User: The target is a stress responsive protein from Bacteroidota.

Target sequence: MIRHIVMFKLKQEYSAEEKAKYAAEIKEKLVMLPAKIPVIKKYEVGLDVLQTDRSYDIVLIAEFEDIKALDKYTVHPDHQEAVVLIRKHRNEIAVLDYKF

Starting antibody Fv, numbered sequentially along each chain: VH: DVQLQESGPSLVKPSQTLSLTCSVTGDLFWDDFWSWIRKFPGNRLEYMGYVLYSGGAEYNPSLKSRISITRDTSKNQYYLDLNSVTTEDTATYYCANELDRYWGQGTLVTVSA VL: DIVLTQSPATLSVTPGNSVSLSCRASQSVGTHLHWYQQKSHESPRLLIKAANTRASGIPSRFSGSGSGTDFTLSINSVETEDFGMYFCQQVHDLLYTFGGGTKLEIK

Backbone model:
């Protein structure tokens, strides 16, 4: 099994209201993917609640059978649409993939 | 925006390896992936395969024994190697990014003795 | 492989008239279909993504419709700059495939 973890910070110039709006839009887009992408085993999207200077804004935690399944998720057209939305609003991204 | 440009030889002899480079500049994104497509005389397009930033690749089954698509992320370059070419491999070769569906300018490769 | 059949192979039109180009898939591709334009000596240009969404910078006279197996590209009031080749591409299943193209030419 592979666990895929992605965290995003939204653009620094966004107001708190804009960050909340765009984070909700991104979450809504992401949570629809498991129904469309069969290789996803588990999928969780969380929004940060502490909002400190050290906080990221959004986390995605997903599980896949293997790296091939992760690759199929990566290239999936519905996932690509979500990535375009994230790219539009993100400032920073951190990614971690590990076996378990 | 992302810009892509193909480079490599315009003439290759039969049985040799065709090697092309795609150079990418601009606003690169970690979850993008890059493909090679060729256009034959007569306007037929063939999707050859792709490579991910992670190095994972998938190939057209008709080419699978002869094709390799690789990358060097430090140079933002993506490579096509097509082994054992014949005159039927004469085509215009394009690279493309899949996230934005931008195509390079294309490079004509002729395979002849 | 998913086969895409484009028709007609050639379409002659007088500028100012409207046309429709067809792309039929051998099996359902949902809405995962793109349309490209390619003029002589140029790279393909994305016109329509996901069956019905115009790409950035594409004039409103271009529109796409359809889902599943039957897709249409419509060009209202064709302009002289619109002549060239048009291709559909499915991105539903790897590896992606293209239609054979429709040549749009002046009547």
């Amino acid at each position: 099994m592979i666990r895929h973890i992605v965290m995003f910070k939204l653009k620094q110039e966004y107001s708190a209201e804009e960050k909340a709006k765009y984070a909700a839009e991104i979450k809504e887009k992401l949570v629809m993917l498991p129904a469309k992408i069969p290789v996803i085993k588990k999928y969780e999207v969380g929004l940060d609640v502490l909002q400190t200077d050290r906080s990221y804004d959004i986390v995605l935690i997903a599980e896949f059978e293997d790296i091939k399944a992760l690759d199929k998720y990566t290239v999936h057209p519905d996932h690509q649409e979500a990535v375009v939305l994230i790219r539009k609003h993100r400032n920073e991204i951190a990614v971690l993939d590990y076996k378990f | 925006d992302v810009q892509l440009q193909e480079s490599g030889p315009s003439l290759v002899k039969p049985s040799q390896t065709l090697s092309l480079t795609c150079s990418v500049t601009g606003d690169l994104f970690w979850d993008d992936f890059w493909s090679w497509i060729r256009k034959f005389p007569g306007n037929r397009l063939e999707y050859m395969g792709y490579v991910l930033y992670s190095g994972g690749a998938e190939y057209n089954p008709s080419l699978k024994s002869r094709i390799s698509i690789t990358r060097d992320t430090s140079k933002n370059q993506y490579y096509l190697d097509l082994n054992s070419v014949t005159t039927e491999d004469t085509a215009t070769y394009y690279c493309a990014n899949e996230l934005d569906r931008y195509w390079g300018q294309g490079t004509l490769v002729t395979v002849s003795a | 492989d998913i086969v895409l059949t484009q028709s007609p192979a050639t379409l002659s039109v007088t500028p100012g008239n409207s046309v429709s180009l067809s792309c039929r898939a051998s099996q359902s591709v949902g809405t995962h279909l793109h349309w490209y334009q390619q003029k002589s000596h140029e790279s393909p240009r994305l016109l329509i993504k996901a069956a019905n969404t115009r790409a950035s910078g594409i004039p409103s006279r271009f529109s796409g419709s359809g889902s599943g197996t039957d897709f249409t590209l419509s060009i209202n009031s064709v302009e002289t700059e619109d002549f060239g080749m048009y291709f559909c591409q499915q991105v539903h299943d790897l590896l992606y495939t293209f239609g054979g193209g429709t040549k749009l030419e002046i009547k």

Reply: All structures and binding effects here are predictions from a computer model, not measurements.

User: Heavy-chain Leu52 packs against target Asp71 and Val75, and light-chain Leu94 against Val75. Is predicted binding better, worse or the same with heavy-chain L52Y plus light-chain L94E?

Reply: Worse. Tyr52 keeps its contacts, but Glu94 only grazes target Lys72, and heavy-chain Tyr50 leaves Val75. Added bulk or charge may disturb the packing around that valine.

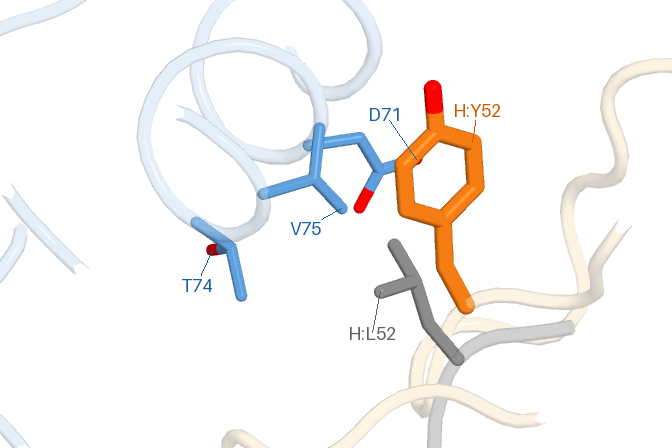
Heavy-chain L52Y beside target Asp71, Thr74 and Val75, with the old side chain gray, the new orange and target residues blue. Here and below, any dashes link polar atoms that lie close in one sampled model; the text follows the consensus of the predictions, so the two can differ.

User: Heavy-chain Phe33 rests on target Val75 and Gln80. Would F33Y disrupt modelled binding?

Reply: No, it looks undisturbed, and the incumbent stays. Tyrosine keeps the same packing, so the added hydroxyl seems tolerated.

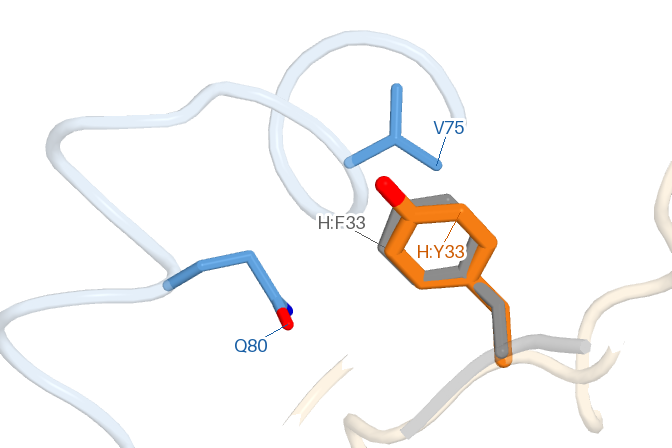
Heavy-chain F33Y with target Val75 and Gln80.

User: Heavy-chain Arg101 brushes target Gln80. Is R101E predicted to be enhancing, neutral or detrimental?

Reply: Detrimental. Glu101 has no lasting contact, and heavy-chain Asp31 and Leu99 lose target Val83 and Val84, respectively. Reversing the charge may shift the loops.

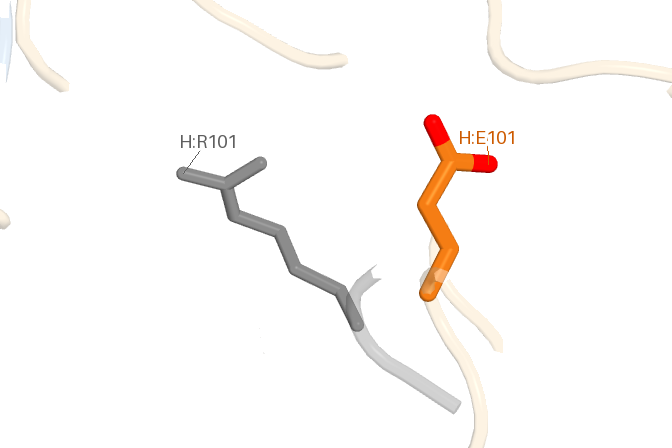
Heavy-chain R101E, with the old binder overlaid on the new pose and no target residue near enough to draw.

User: Heavy-chain Leu99 lies against target Gln80, Val83, Val84 and Arg87, and light-chain Leu94 against Val75. How does heavy-chain L99A with light-chain L94F compare with the incumbent?

Reply: It is predicted to bind about the same and is not kept. Ala99 hardly reaches those residues, and Phe94 has no steady partner. A new hydrogen bond from the heavy-chain Asp31 backbone to Gln80 might compensate.

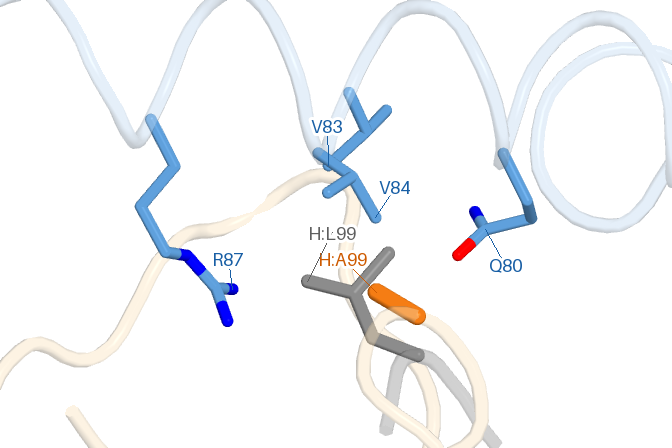
Heavy-chain L99A with target Gln80, Val83, Val84 and Arg87.

User: Heavy-chain Phe29 packs against target Val83, Arg87, Arg90 and Ile93. Would F29L disrupt binding?

Reply: Yes, predicted binding weakens. Leu29 loses those contacts, apparently giving up the ring's broad surface for nothing in return.

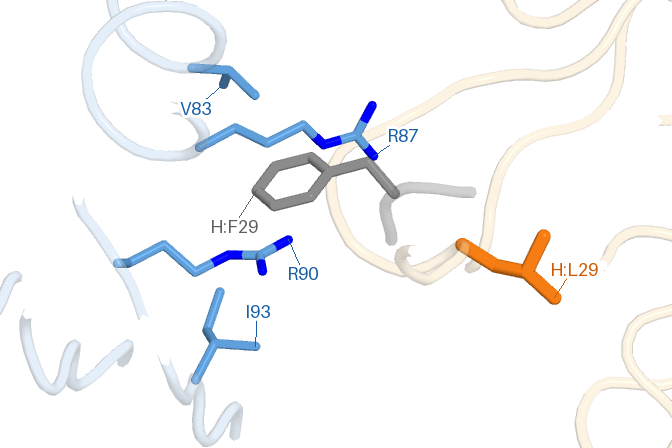
Heavy-chain F29L with target Val83, Arg87, Arg90 and Ile93.

User: Heavy-chain Glu98 grazes target Gln80, and light-chain Tyr96 grazes Val75 and Gln80. How would you classify heavy-chain E98I with light-chain Y96V?

Reply: Detrimental to predicted affinity. Ile98 reaches target Arg87, but Val96 loses contact and heavy-chain Leu99 leaves Val83 and Val84. The original residues may help position the loops.

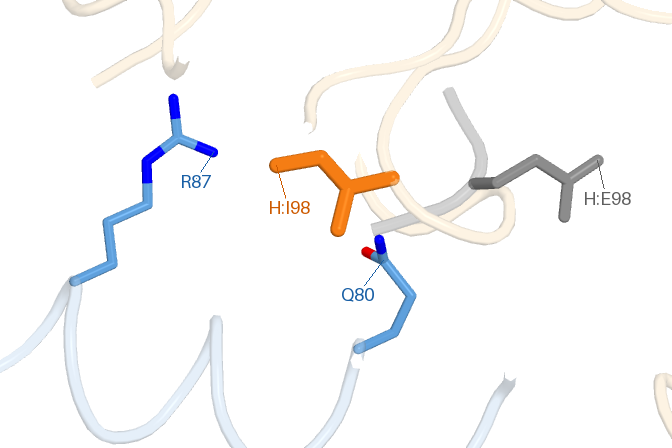
Heavy-chain E98I with target Gln80 and Arg87.

User: Heavy-chain Asp27 lightly contacts target Arg90. Is the D27E mutant better, worse or the same?

Reply: About the same in the model, so Asp27 stays. Glu27 makes no steady contact, but there was probably little to lose.

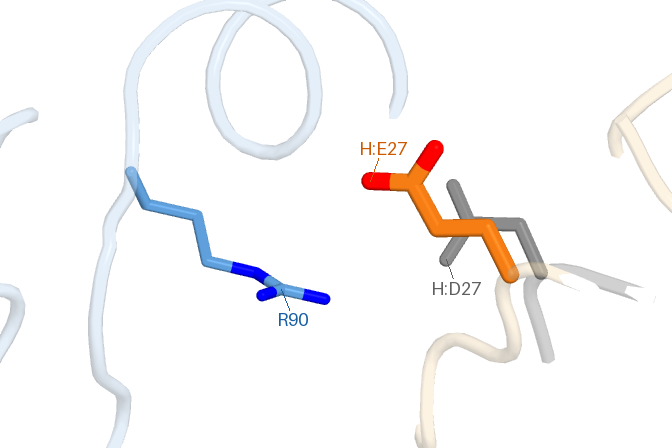
Heavy-chain D27E with target Arg90.

User: Heavy-chain Asp31 sits against target Val83, and heavy-chain Ser54 skims Asp71. Would D31F with S54R disrupt binding?

Reply: No, predicted binding improves, and this mutant becomes the incumbent. Phe31 packs against target His4, Val6 and Val83. Arg54 lies along Leu70, forms a salt bridge with Asp71 and hydrogen-bonds to Thr74. A ring on a largely nonpolar patch and a positive charge beside an acid could both help, though neither is tested alone.

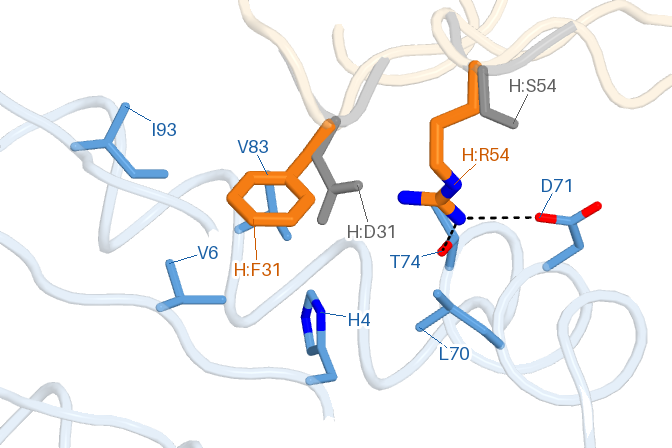
Heavy-chain D31F and S54R with target His4, Val6, Leu70, Asp71, Thr74 and Val83.

User: Heavy-chain Arg54 now holds those contacts, while heavy-chain Leu99 covers target Val83, Val84 and Arg87. Is R54F with L99I enhancing, neutral or detrimental?

Reply: Strongly detrimental, by prediction. Phe54 merely rests against Asp71, and Ile99 shifts to Gln80 and Val83. Losing the arginine's polar bonds is a plausible cause, though the branched isoleucine may contribute.

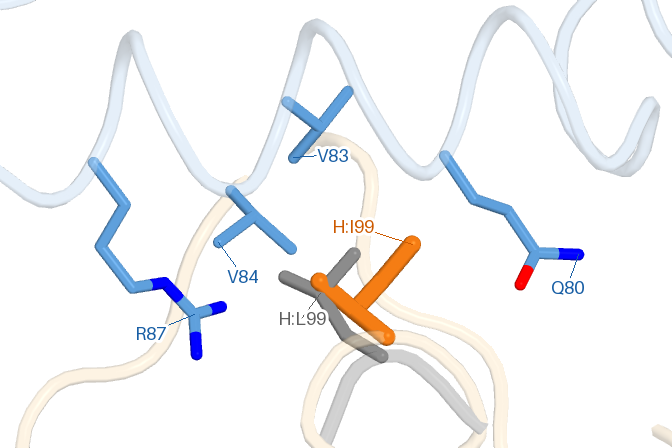
Heavy-chain L99I with target Gln80, Val83, Val84 and Arg87.

User: Heavy-chain Leu52 touches target Asp71, Thr74 and Val75, and heavy-chain Gly56 grazes Asp71. How does L52P with G56I compare?

Reply: Predicted binding is worse. The Ile56 backbone hydrogen-bonds to Asp71, but Pro52 retains only Asp71 and heavy-chain Arg54 loses its bond to Thr74. Adding proline and removing glycine may reshape the loop.

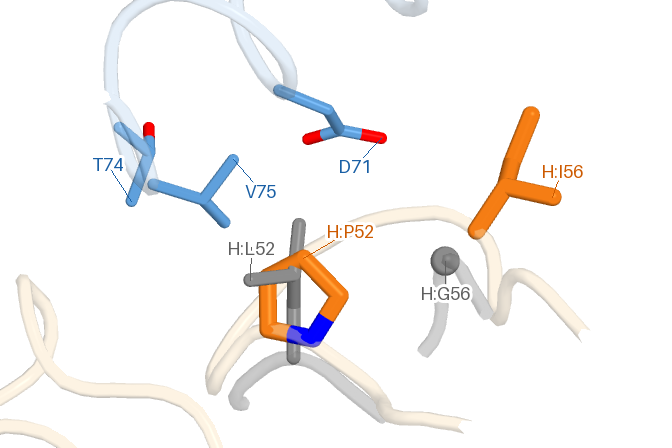
Heavy-chain L52P and G56I with target Asp71, Thr74 and Val75.

User: Light-chain Leu94 now only brushes target Val75. Would L94F alone disrupt binding?

Reply: No, it enhances predicted binding and joins the incumbent. Phe94 has no steady target contact, so the contacts do not explain the gain.

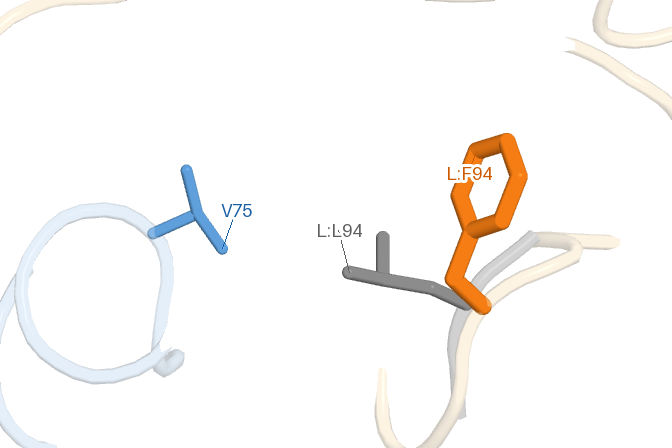
Light-chain L94F with target Val75.

User: Light-chain Val91 skims target Pro77. How would you classify V91A?

Reply: Neutral for predicted affinity, so valine stays. Alanine skims Pro77 too, suggesting this contact contributes little.

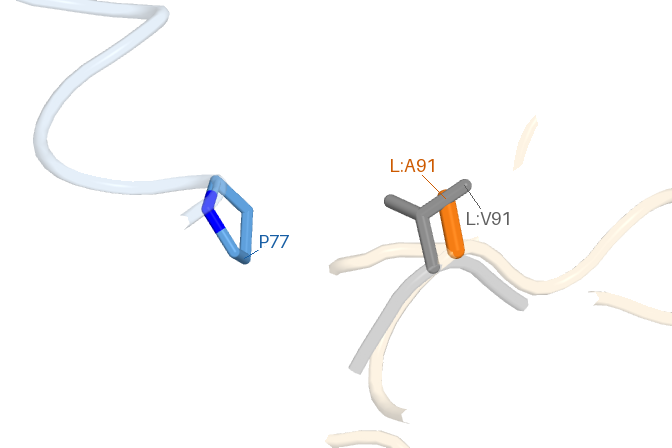
Light-chain V91A with target Pro77.

User: Heavy-chain Phe29 still covers target Val83, Arg87, Arg90 and Ile93, and heavy-chain Phe33 covers Val75 and Gln80. Is F29L with F33M better, worse or the same?

Reply: Worse, in the model. Leu29 only grazes the arginines, and Met33 loses Gln80. Reduced packing is the likely cause, but F29L is unfavorable alone, so methionine's share is unclear.

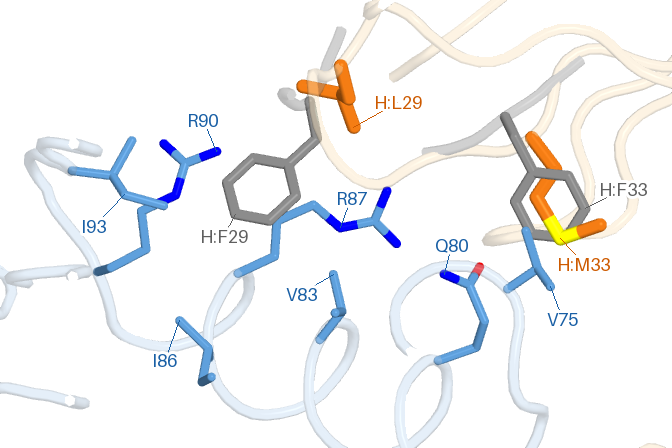
Heavy-chain F29L and F33M with target Val75, Gln80, Val83, Arg87, Arg90 and Ile93.

User: Heavy-chain Tyr50 touches target Val75, while light-chain His32 packs against Pro77 and hydrogen-bonds to Asp78. Would heavy-chain Y50R with light-chain H32P disrupt binding?

Reply: Yes, it is predicted to. Both retain their packing partners, but proline cannot donate the hydrogen bond. That loss, or the charge beside Val75, may be responsible.

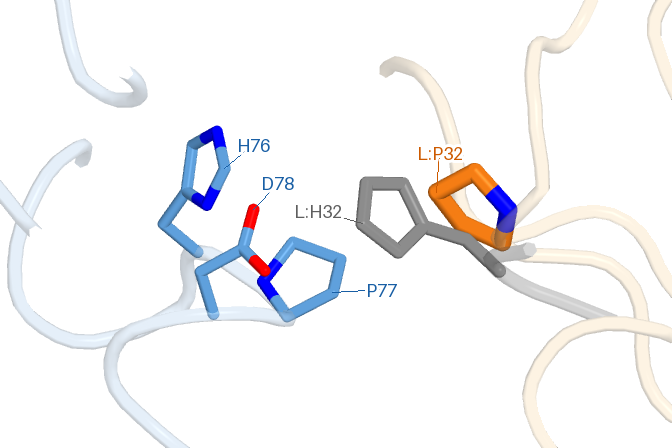
Light-chain H32P with target His76, Pro77 and Asp78.

User: Heavy-chain Phe29 keeps its patch from target Val83 to Ile93, and heavy-chain Trp30 touches Val95. Is F29D with W30Y enhancing, neutral or detrimental?

Reply: Enhancing, by prediction, making this the incumbent. Asp29 trades packing for a salt bridge with target Arg90, which heavy-chain Asp27 relinquishes. Tyr30 packs against Ile93 and Val95 and hydrogen-bonds to Asp97. Unlike leucine, aspartate offers something for the lost ring, though Tyr30 could account for the gain.

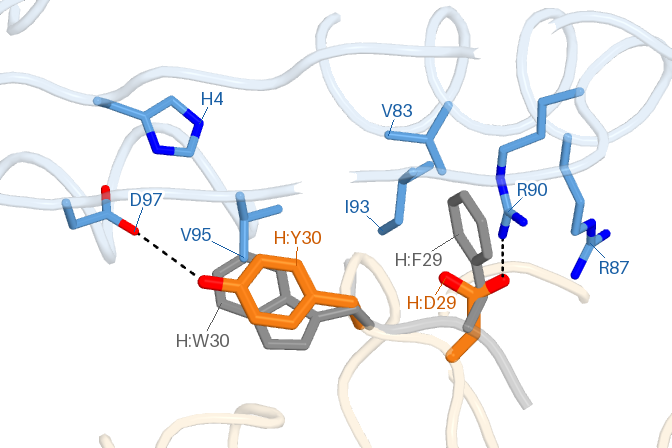
Heavy-chain F29D and W30Y with target Arg90, Ile93, Val95 and Asp97.

User: Heavy-chain Tyr30 holds those contacts, and light-chain Val91 still skims target Pro77. How does heavy-chain Y30R with light-chain V91E compare?

Reply: Predicted binding is far worse. Arg30 loses all steady contact, while Glu91 still skims Pro77. Losing tyrosine's packing and hydrogen bond probably matters, although the new acid may also hurt.

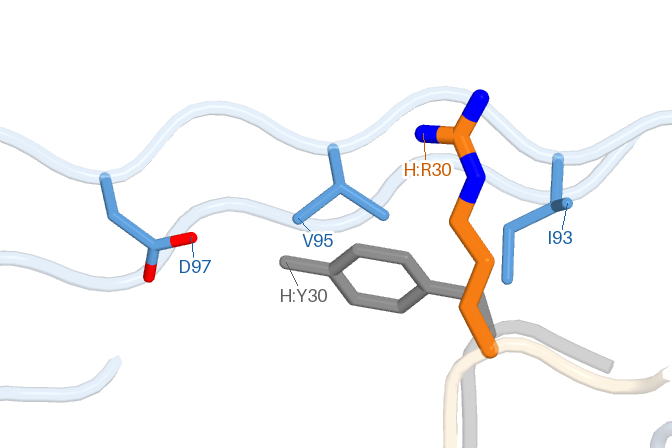
Heavy-chain Y30R with target Ile93, Val95 and Asp97.

User: Which design is best overall?

Reply: The one carrying heavy-chain F29D, W30Y, D31F and S54R with light-chain L94F. It has a confidently modelled interface and is predicted to bind far better than the start.

Final sequence: VH: DVQLQESGPSLVKPSQTLSLTCSVTGDLDYFDFWSWIRKFPGNRLEYMGYVLYRGGAEYNPSLKSRISITRDTSKNQYYLDLNSVTTEDTATYYCANELDRYWGQGTLVTVSA VL: DIVLTQSPATLSVTPGNSVSLSCRASQSVGTHLHWYQQKSHESPRLLIKAANTRASGIPSRFSGSGSGTDFTLSINSVETEDFGMYFCQQVHDFLYTFGGGTKLEIK

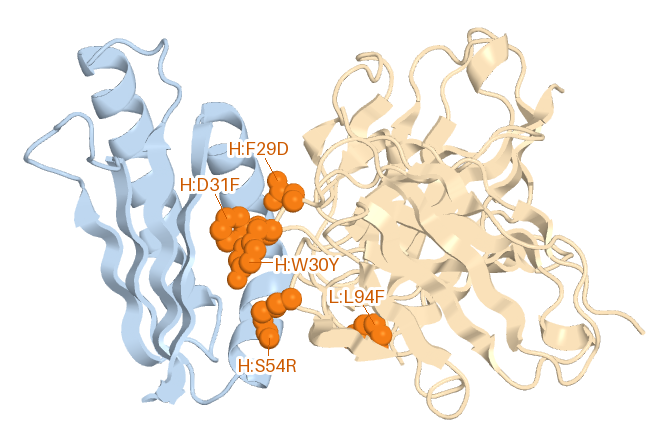
The final complex, with the target pale blue, the binder pale orange and the changed side chains as orange spheres.

User: What does this target want from a binder?

Reply: The predictions favor nonpolar packing supported by matched charges. On the heavy chain, that means Tyr30 against target Ile93, Val95 and Asp97, Phe31 against Val6, Val83 and Ile93, and phenylalanine or tyrosine at 33 against Val75 and Gln80. Tyr50 and Leu52 also cover Val75. Leu99 covers Val83 and Val84, though alanine is tolerated there alongside light-chain L94F.

The favored salt bridges join heavy-chain Asp29, Arg54 and Asp100 to target Arg90, Asp71 and Arg87, and light-chain Lys49 to Glu81. The light chain also supplies His32 against Pro77 and benefits from Phe94 for unclear reasons.

The predictions argue against leucine at heavy-chain 29 and glutamate at 101. With less certainty, since these come from paired mutations, they also disfavor losing heavy-chain Tyr30 or Arg54 and placing proline at heavy-chain 52 or light-chain 32.